Side-chain changes in a nanobody against a bacterial GCN5-related N-acetyltransferase

The starting design was a nanobody (VHH) modelled against a bacterial GCN5-related N-acetyltransferase. Structures and outcomes alike were computed, by comparing predicted interfaces, and nothing was measured. Numbering runs sequentially along each chain, without an antibody scheme.

Target: MYIRIAIDDDLNALATLFDEYRMCLGRESNLKDCKAFIQARLFENDSVIFLAFKSDVPVGFIQLFPSYSTILLKPLWYFDDLFVLEDYRGSGIATALVAKAKELADEAQVVAVRRDNIEGEGFLLI

Starting design: QVQLQESGGGLVQAGGSLRLSCAASGSSIRGLPVGWYRQAPGKQREFVAISLPRRAIYAGSVKGRFTISRDNAKNTVYLQMNSLEPEDTAVYYCNVEKETAAYWGQGTQVTVSA

This is the structural model for those sequences.
């Protein structure tokens, strides 16, 4: 298993993974808009995407996006966009993606926030 | 395949400045994250900074003192190190990751005297 920051050459792989992620969340397939969205993210670098590979096949991602915490008076990164292809789940890929992202946040002294997947909490996802 | 060469290291007094270069060949680094790491004697290699195409991320210990920049036309990334402290003494390495491989330079020595 290999994990690195996504680059421009990963556009097609990321578009496919984002499309699958969105479909798992109930959206229709829209590969063209996924590709355009990710191209903008990679060009602007307004988020950091880690891409996981197994046997040279891209199988998952985590996206980190910057924010700020008024309560903590510190910058923070959200780790909310995490996805692994269904056939590759249960082998520690999601855990490794989170660990890689947290390692970067710790080294940069940025607070890492991962929203618990609390469906029905009333303020975020129902 | 990417080949990386660091340069610009040397001996400097505490409070001084150095500019390191990471020159790449064999492939363009345009659009690639380029990382800087350092290793002091008897210690593990530690993260210093990473250049993304349009922003940078710094280790907390160097933030505000080090600035990373890139010149895509020269296929080179720079690390400007200001307000150097003896604790910054290390061999500095750059790296690039693409596909499923990491590429490292051979390092440049930075020594900061009290």
């Amino acid at each position: 298993m290999y994990i690195r920051i996504a680059i421009d050459d990963d556009l097609n792989a990321l578009a496919t993974l984002f499309d699958e992620y969105r479909m798992c969340l109930g959206r229709e397939s829209n590969l063209k808009d996924c590709k355009a969205f990710i191209q903008a993210r990679l060009f602007e670098n307004d988020s950091v995407i880690f891409l996981a590979f197994k046997s040279d096949v891209p199988v998952g991602f985590i996206q980190l996006f910057p924010s700020y915490s008024t309560i903590l008076l510190k910058p923070l990164w959200y780790f909310d966009d995490l996805f692994v292809l269904e056939d590759y789940r249960g082998s520690g890929i999601a855990t490794a993606l989170v660990a890689k992202a947290k390692e970067l946040a710790d080294e940069a002294q940025v607070v890492a926030v991962r929203r618990d997947n609390i469906e029905g909490e009333g303020f975020l996802l129902i | 395949q990417v080949q990386l060469q660091e340069s610009g290291g040397g001996l400097v007094q505490a409070g001084g400045s150095l500019r390191l270069s990471c020159a790449a060949s064999g492939s363009s680094i345009r659009g690639l994250p380029v990382g800087w790491y350092r290793q002091a004697p008897g210690k593990q290699r530690e993260f210093v900074a990473i250049s993304l195409p349009r922003r940078a991320i710094y280790a907390g210990s160097v933030k505000g003192r080090f600035t990373i920049s890139r010149d895509n036309a020269k296929n080179t990334v720079y690390l400007q190190m200001n307000s150097l402290e003896p604790e910054d003494t290390a061999v500095y390495y750059c790296n690039v990751e693409k596909e499923t491989a990491a590429y490292w330079g051979q390092g440049t020595q930075v020594t900061v005297s009290a």

The binder's CDR3 lay along the target's N-terminal strand at Tyr2 and Arg4, with CDR1 beside it on Ile5 and Ile7. CDR2 covered the target's Phe43 to Asn45 and reached Trp77, while the framework met the helix carrying Leu104 and Glu107. Each mutant was made from the best design so far, the parent, and compared with it.

1. The P33I/P53S mutant's predicted grip was far looser than the parent's. Binder Pro33 had rested on target Ile5 and Ile7, and Pro53 on target Asn45. Replacing both prolines may have loosened the loops, but the mutant could not be placed reliably.

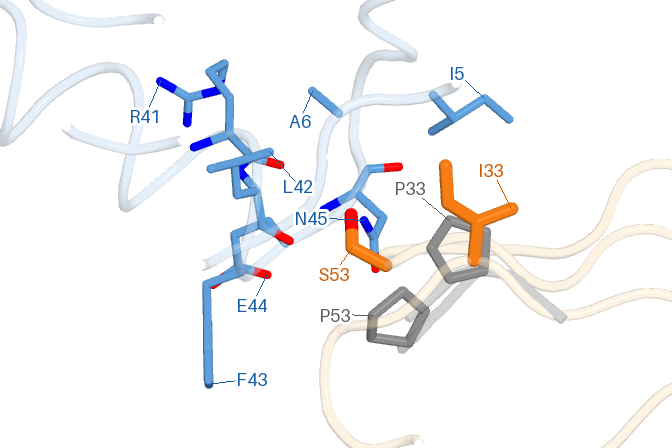
P33I/P53S overlaid on the parent's pose near target Ile5 and Asn45, with old side chains gray, new ones orange and target residues blue. Here and below, any dashes link polar atoms that lie close in one sampled model; the text follows the consensus of the predictions, so the two can differ.

2. The computed verdict on L32D/K98R was sharply reduced binding. Binder Leu32 had covered target Ile7, while Lys98 only grazed target Arg4 and Ile7. A carboxylate is a poor partner for isoleucine, though without a trustworthy pose neither change could be singled out.

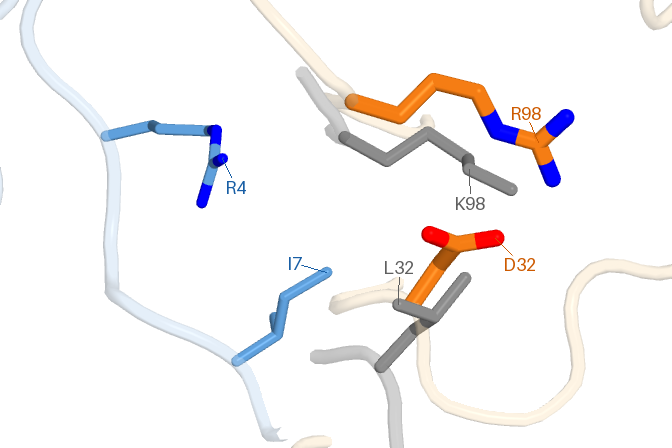
L32D/K98R beside target Arg4 and Ile7.

3. The predicted consequence of R54F/E99K was greatly weakened binding. Binder Arg54 had lain against target Phe43 and Glu44, its backbone bonded to Asn45, and Glu99's backbone had bonded to target Arg4. Losing a positive charge near Glu44 might have hurt, but no dependable pose emerged.

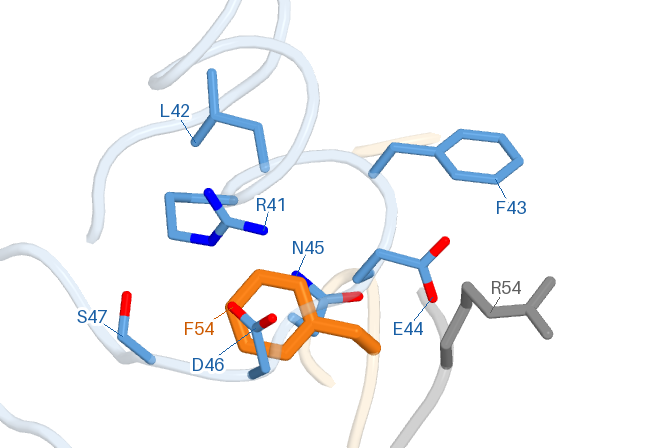
R54F overlaid on the parent's pose near target Phe43, Glu44 and Asn45.

4. With P53Q/Y58L, the binder was predicted to grip better. Where Pro53 had simply touched target Asn45, Gln53 made a backbone hydrogen bond to it, plausibly because glutamine has the backbone NH that proline lacks. Binder position 58 stayed marginal, near target Ala108. Neither change was tested alone, and both went into the new parent.

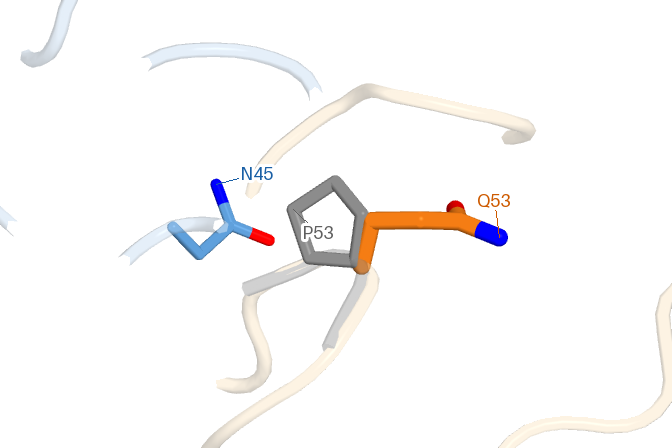
P53Q beside target Asn45.

5. T100H/A101W was expected to lower affinity greatly. Binder Thr100 had nestled among target Tyr2, Phe53 and Asp56, hydrogen bonding to the last, and Ala101's backbone had bonded to Tyr2. Two rings may have overcrowded this spot, although the mutant's placement was too uncertain to tell.

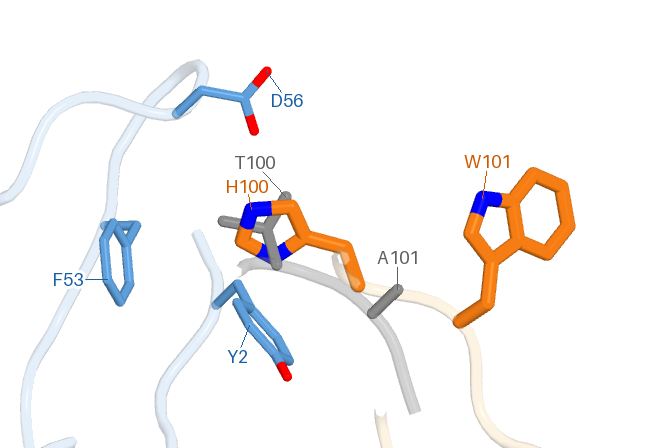
T100H/A101W beside target Tyr2, Phe53 and Asp56.

6. The L52I/A59W mutant's predicted affinity sank far below the parent's. Binder Leu52 had touched target Asn45, and Ala59 had skimmed target Glu107 and Ala108. Tryptophan perhaps lacked room beside that helix, but with no credible pose, isoleucine's different branching remained a suspect too.

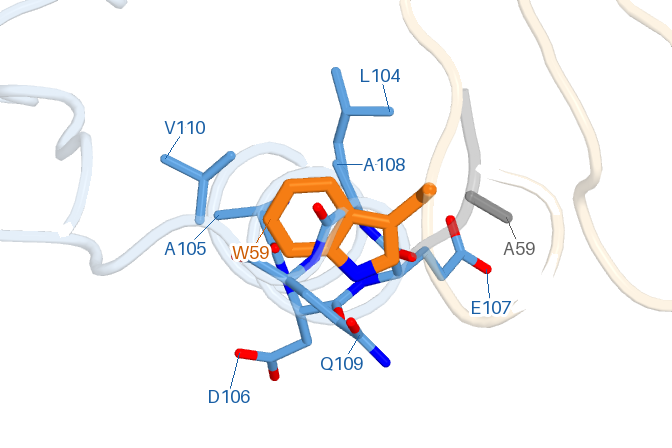
A59W overlaid on the parent's pose near target Glu107 and Ala108.

7. The L32N/K98E mutant's modelled grip was much looser, and its position unresolved. As in mutant 2, a polar group replaced the leucine on target Ile7, suggesting a need for hydrophobic cover. The charge reversal at binder position 98 confounded that reading.

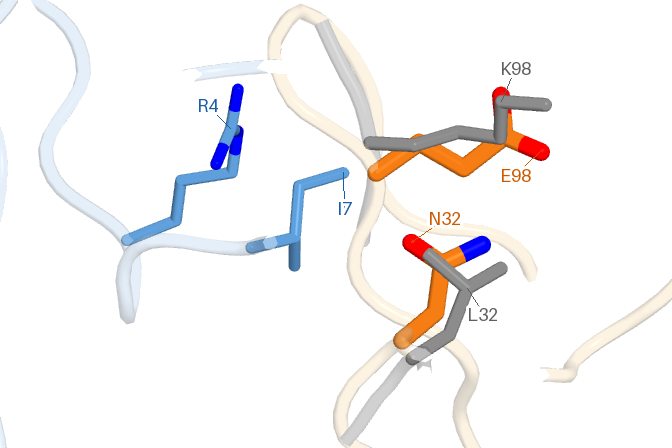
L32N/K98E overlaid on the parent's pose near target Arg4 and Ile7.

8. The computed verdict on T100I was essentially unchanged binding. Binder Ile100 kept the contacts with target Tyr2 and Phe53 but lost Asp56, having no hydroxyl to offer it. Extra nonpolar surface against the rings may have offset the lost hydrogen bond. The parent kept its threonine.

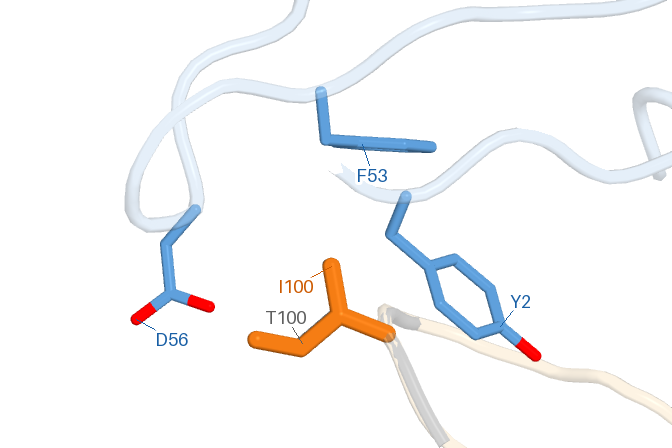
T100I beside target Tyr2, Phe53 and Asp56.

9. The predicted consequence of L32W was severely weakened binding. Binder Trp32 reached target Arg4 as well as Ile7, but the whole pose shifted. Binder Phe47 came off target Leu104, and Leu52 and Gln53 lost their hold on target Asn45. The bulky ring apparently gained one local contact at the expense of distant ones.

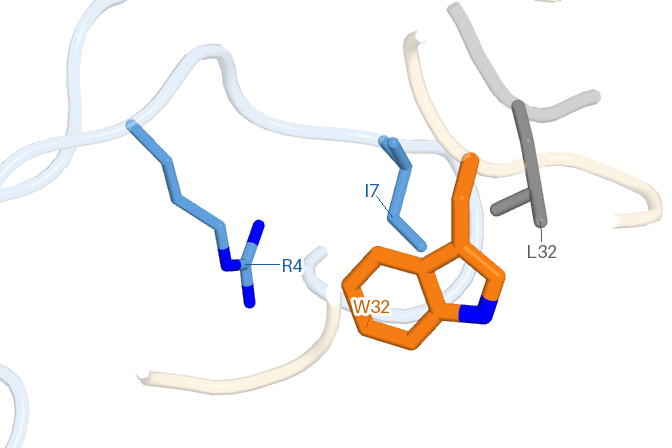
L32W beside target Arg4 and Ile7.

10. With K98E/T100S, the binder was predicted to grip far worse and had no reliable placement. Serine kept a hydroxyl but dropped a methyl group near target Tyr2 and Phe53. K98E was shared with mutant 7, which cast suspicion on it, though its slight contacts with target Arg4 and Ile7 offered no explanation.

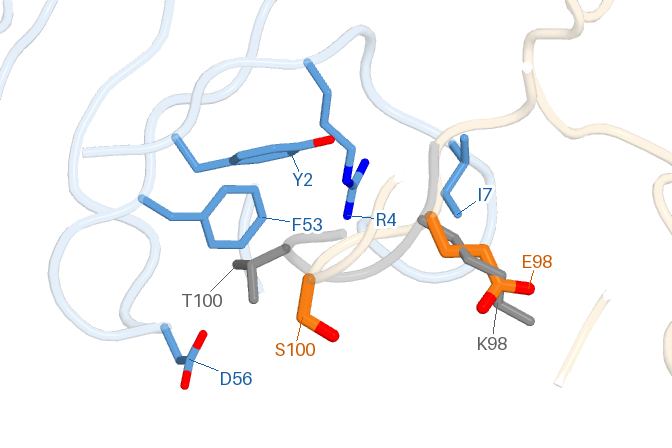
K98E/T100S overlaid on the parent's pose near target Tyr2, Arg4, Ile7, Phe53 and Asp56.

11. R54Q/E97I was expected to lower affinity steeply. Binder Arg54 had been hydrogen bonding to the backbone of target Phe43, while Glu97 bonded to target Tyr2 and lay against Arg4. Both charges went, and isoleucine cannot make that side-chain bond. No convincing pose remained to show which loss mattered.

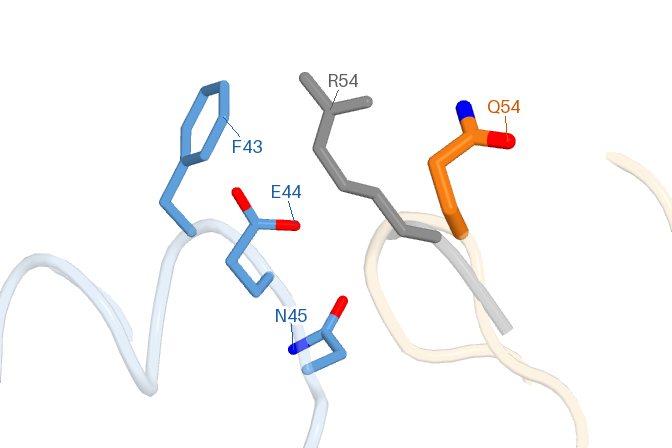
R54Q overlaid on the parent's pose near target Phe43, Glu44 and Asn45.

12. The G31L mutant's computed affinity fell far below the parent's. Like the glycine, binder Leu31 merely brushed target Ile7 and Asp8. Elsewhere, binder Leu52 left target Asn45 and Ala102 lost a backbone bond to target Tyr2. The loop may have depended on glycine's backbone freedom.

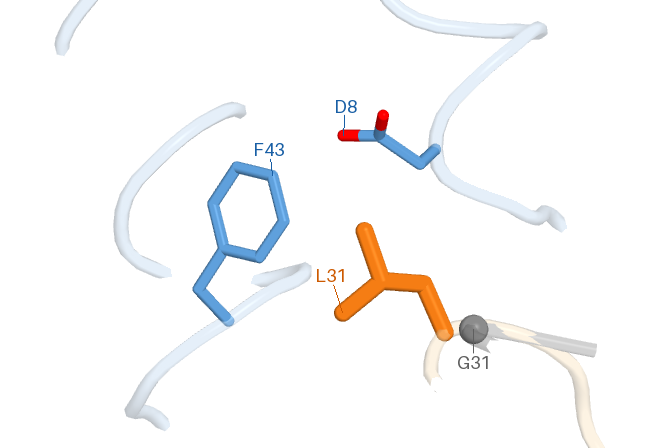
G31L beside target Asp8 and Phe43.

13. The L32Y mutant's predicted grip was looser than before. Binder Tyr32 still met target Ile7, but Leu52 and Gln53 lost their contacts with target Asn45, and Arg54 left target Glu44. As with tryptophan, a larger ring in CDR1 seemed to unseat CDR2.

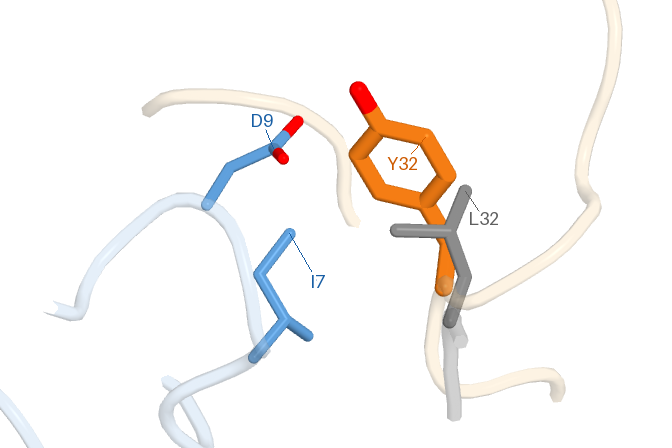
L32Y beside target Ile7 and Asp9.

14. The computed verdict on R55M/E99K was improved binding, and this became the parent. Binder Met55 stayed against target Asn45 without arginine's hydrogen bond to its backbone, and Arg54 gained contact with Asn45 as Leu52 lost it. Binder Lys99 kept the backbone bond to target Arg4. These contacts did not clearly explain the gain, but E99K was tolerable here, pointing toward R54F as the trouble in mutant 3.

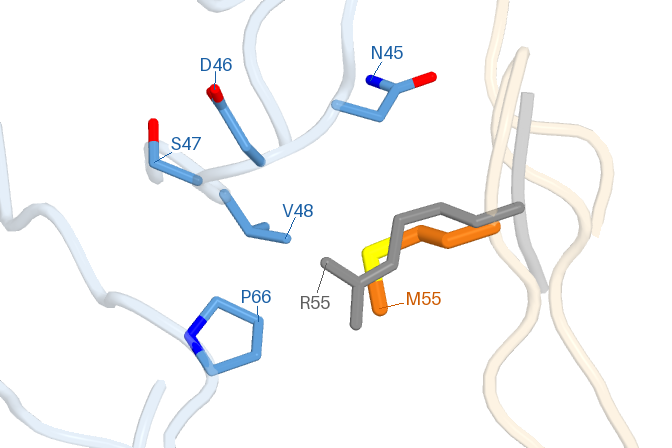
R55M beside target Asn45, Val48 and Pro66.

15. The predicted consequence of R54P/L58F was weakened binding. Binder Pro54 lost arginine's hydrogen bonds to target Phe43 and Asn45, as might be expected without a backbone NH or polar side chain. Binder Leu52 gained a backbone bond to Asn45, but Met55 slipped off it. Binder Phe58 hardly reached target Glu107 and Ala108.

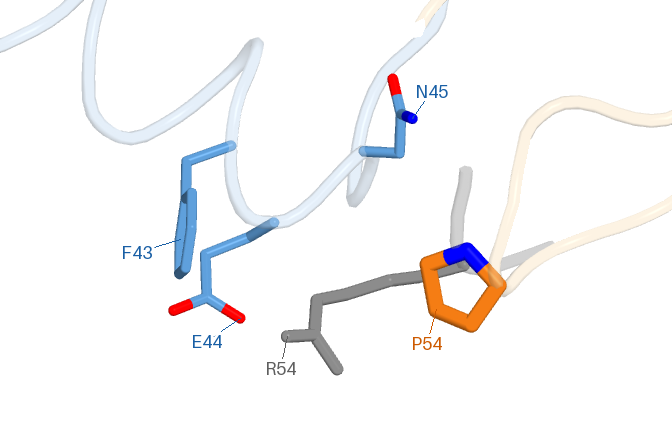
R54P beside target Phe43, Glu44 and Asn45.

16. With P33N, the binder was predicted to grip better, and the change was carried forward. Binder Asn33 traded proline's contacts with target Ile5 and Ile7 for a hydrogen bond to the backbone of Ala6. Binder Gly31 also gained a backbone-to-backbone bond with target Asp8. The short amide seemingly let CDR1 settle against the target's main chain.

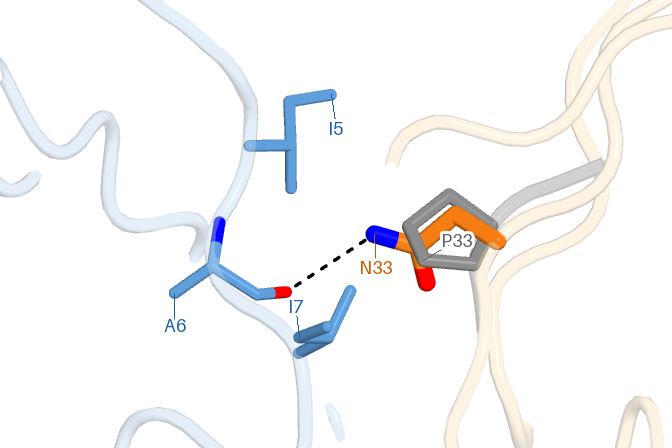
P33N beside target Ile5, Ala6 and Ile7.

17. G31F/M55I was expected to lower affinity. Binder Phe31 leaned on target Asp8 but lost glycine's backbone bond, and Leu32 came off target Ile7. In this parent, Met55 spanned target Asn45, Val48 and Pro66, whereas the shorter Ile55 reached only Asn45. Either change could have been responsible.

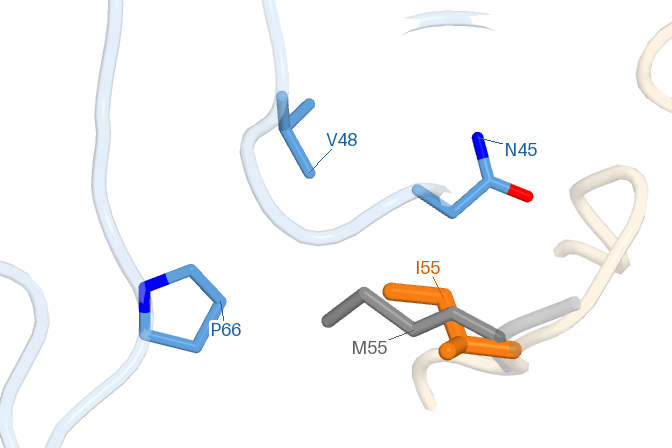
M55I beside target Asn45, Val48 and Pro66.

18. The N33Q mutant's predicted affinity dropped far below the parent's. Binder Gln33 lost the bond to target Ala6, and Gly31, Leu32 and Gln53 lost their links to target Asp8, Ile7 and Asn45, respectively. Binder Arg54 gained a salt bridge to target Asp8 and a bond to Leu42's backbone, which did not compensate. One extra methylene apparently put the amide out of register.

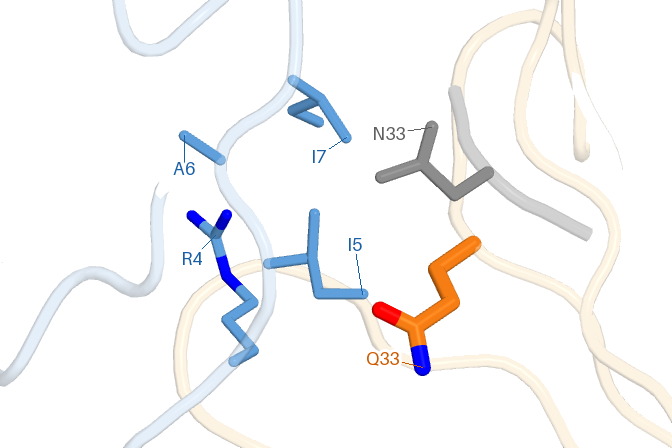
N33Q beside target Arg4, Ile5, Ala6 and Ile7.

The best design overall was mutant 16, carrying P33N/P53Q/R55M/Y58L/E99K. Its interface was modelled confidently, and its predicted binding was far better than the starting design's.

Final design: QVQLQESGGGLVQAGGSLRLSCAASGSSIRGLNVGWYRQAPGKQREFVAISLQRMAILAGSVKGRFTISRDNAKNTVYLQMNSLEPEDTAVYYCNVEKKTAAYWGQGTQVTVSA

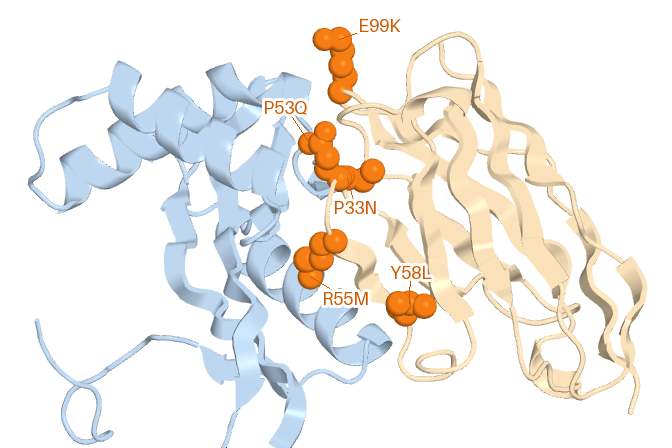
The whole final complex, with the target pale blue, the binder pale orange and side chains differing from the start as orange spheres.

Overall, the predictions favored a binder that hydrogen bonded to the target's backbone and kept its side chains modest in size. In CDR1 that meant Gly31 at target Asp8, Leu32 on Ile7 and the short amide of Asn33 at Ala6. In CDR2 they favored Gln53 and Arg54 with backbone bonds to target Asn45, and a long, flexible Met55 reaching Val48 and Pro66, though these preferences came from paired changes.

In CDR3, the favored design kept Glu97 bonded to target Tyr2, with backbone bonds from binder positions 99 and 101 to Arg4 and Tyr2. Either threonine or isoleucine suited position 100, against target Tyr2 and Phe53. Binder Phe47 and Ile57 supplied hydrophobic cover for target Leu104 throughout the retained designs, but were never varied.

The clearest things to avoid were leucine at binder position 31, aromatic rings at 32 and a longer amide at 33, each of which cost contacts elsewhere. With less certainty, the predictions also argued against polar residues at 32, glutamate at 98, bulky rings at 31, 59, 100 or 101, and giving up Arg54.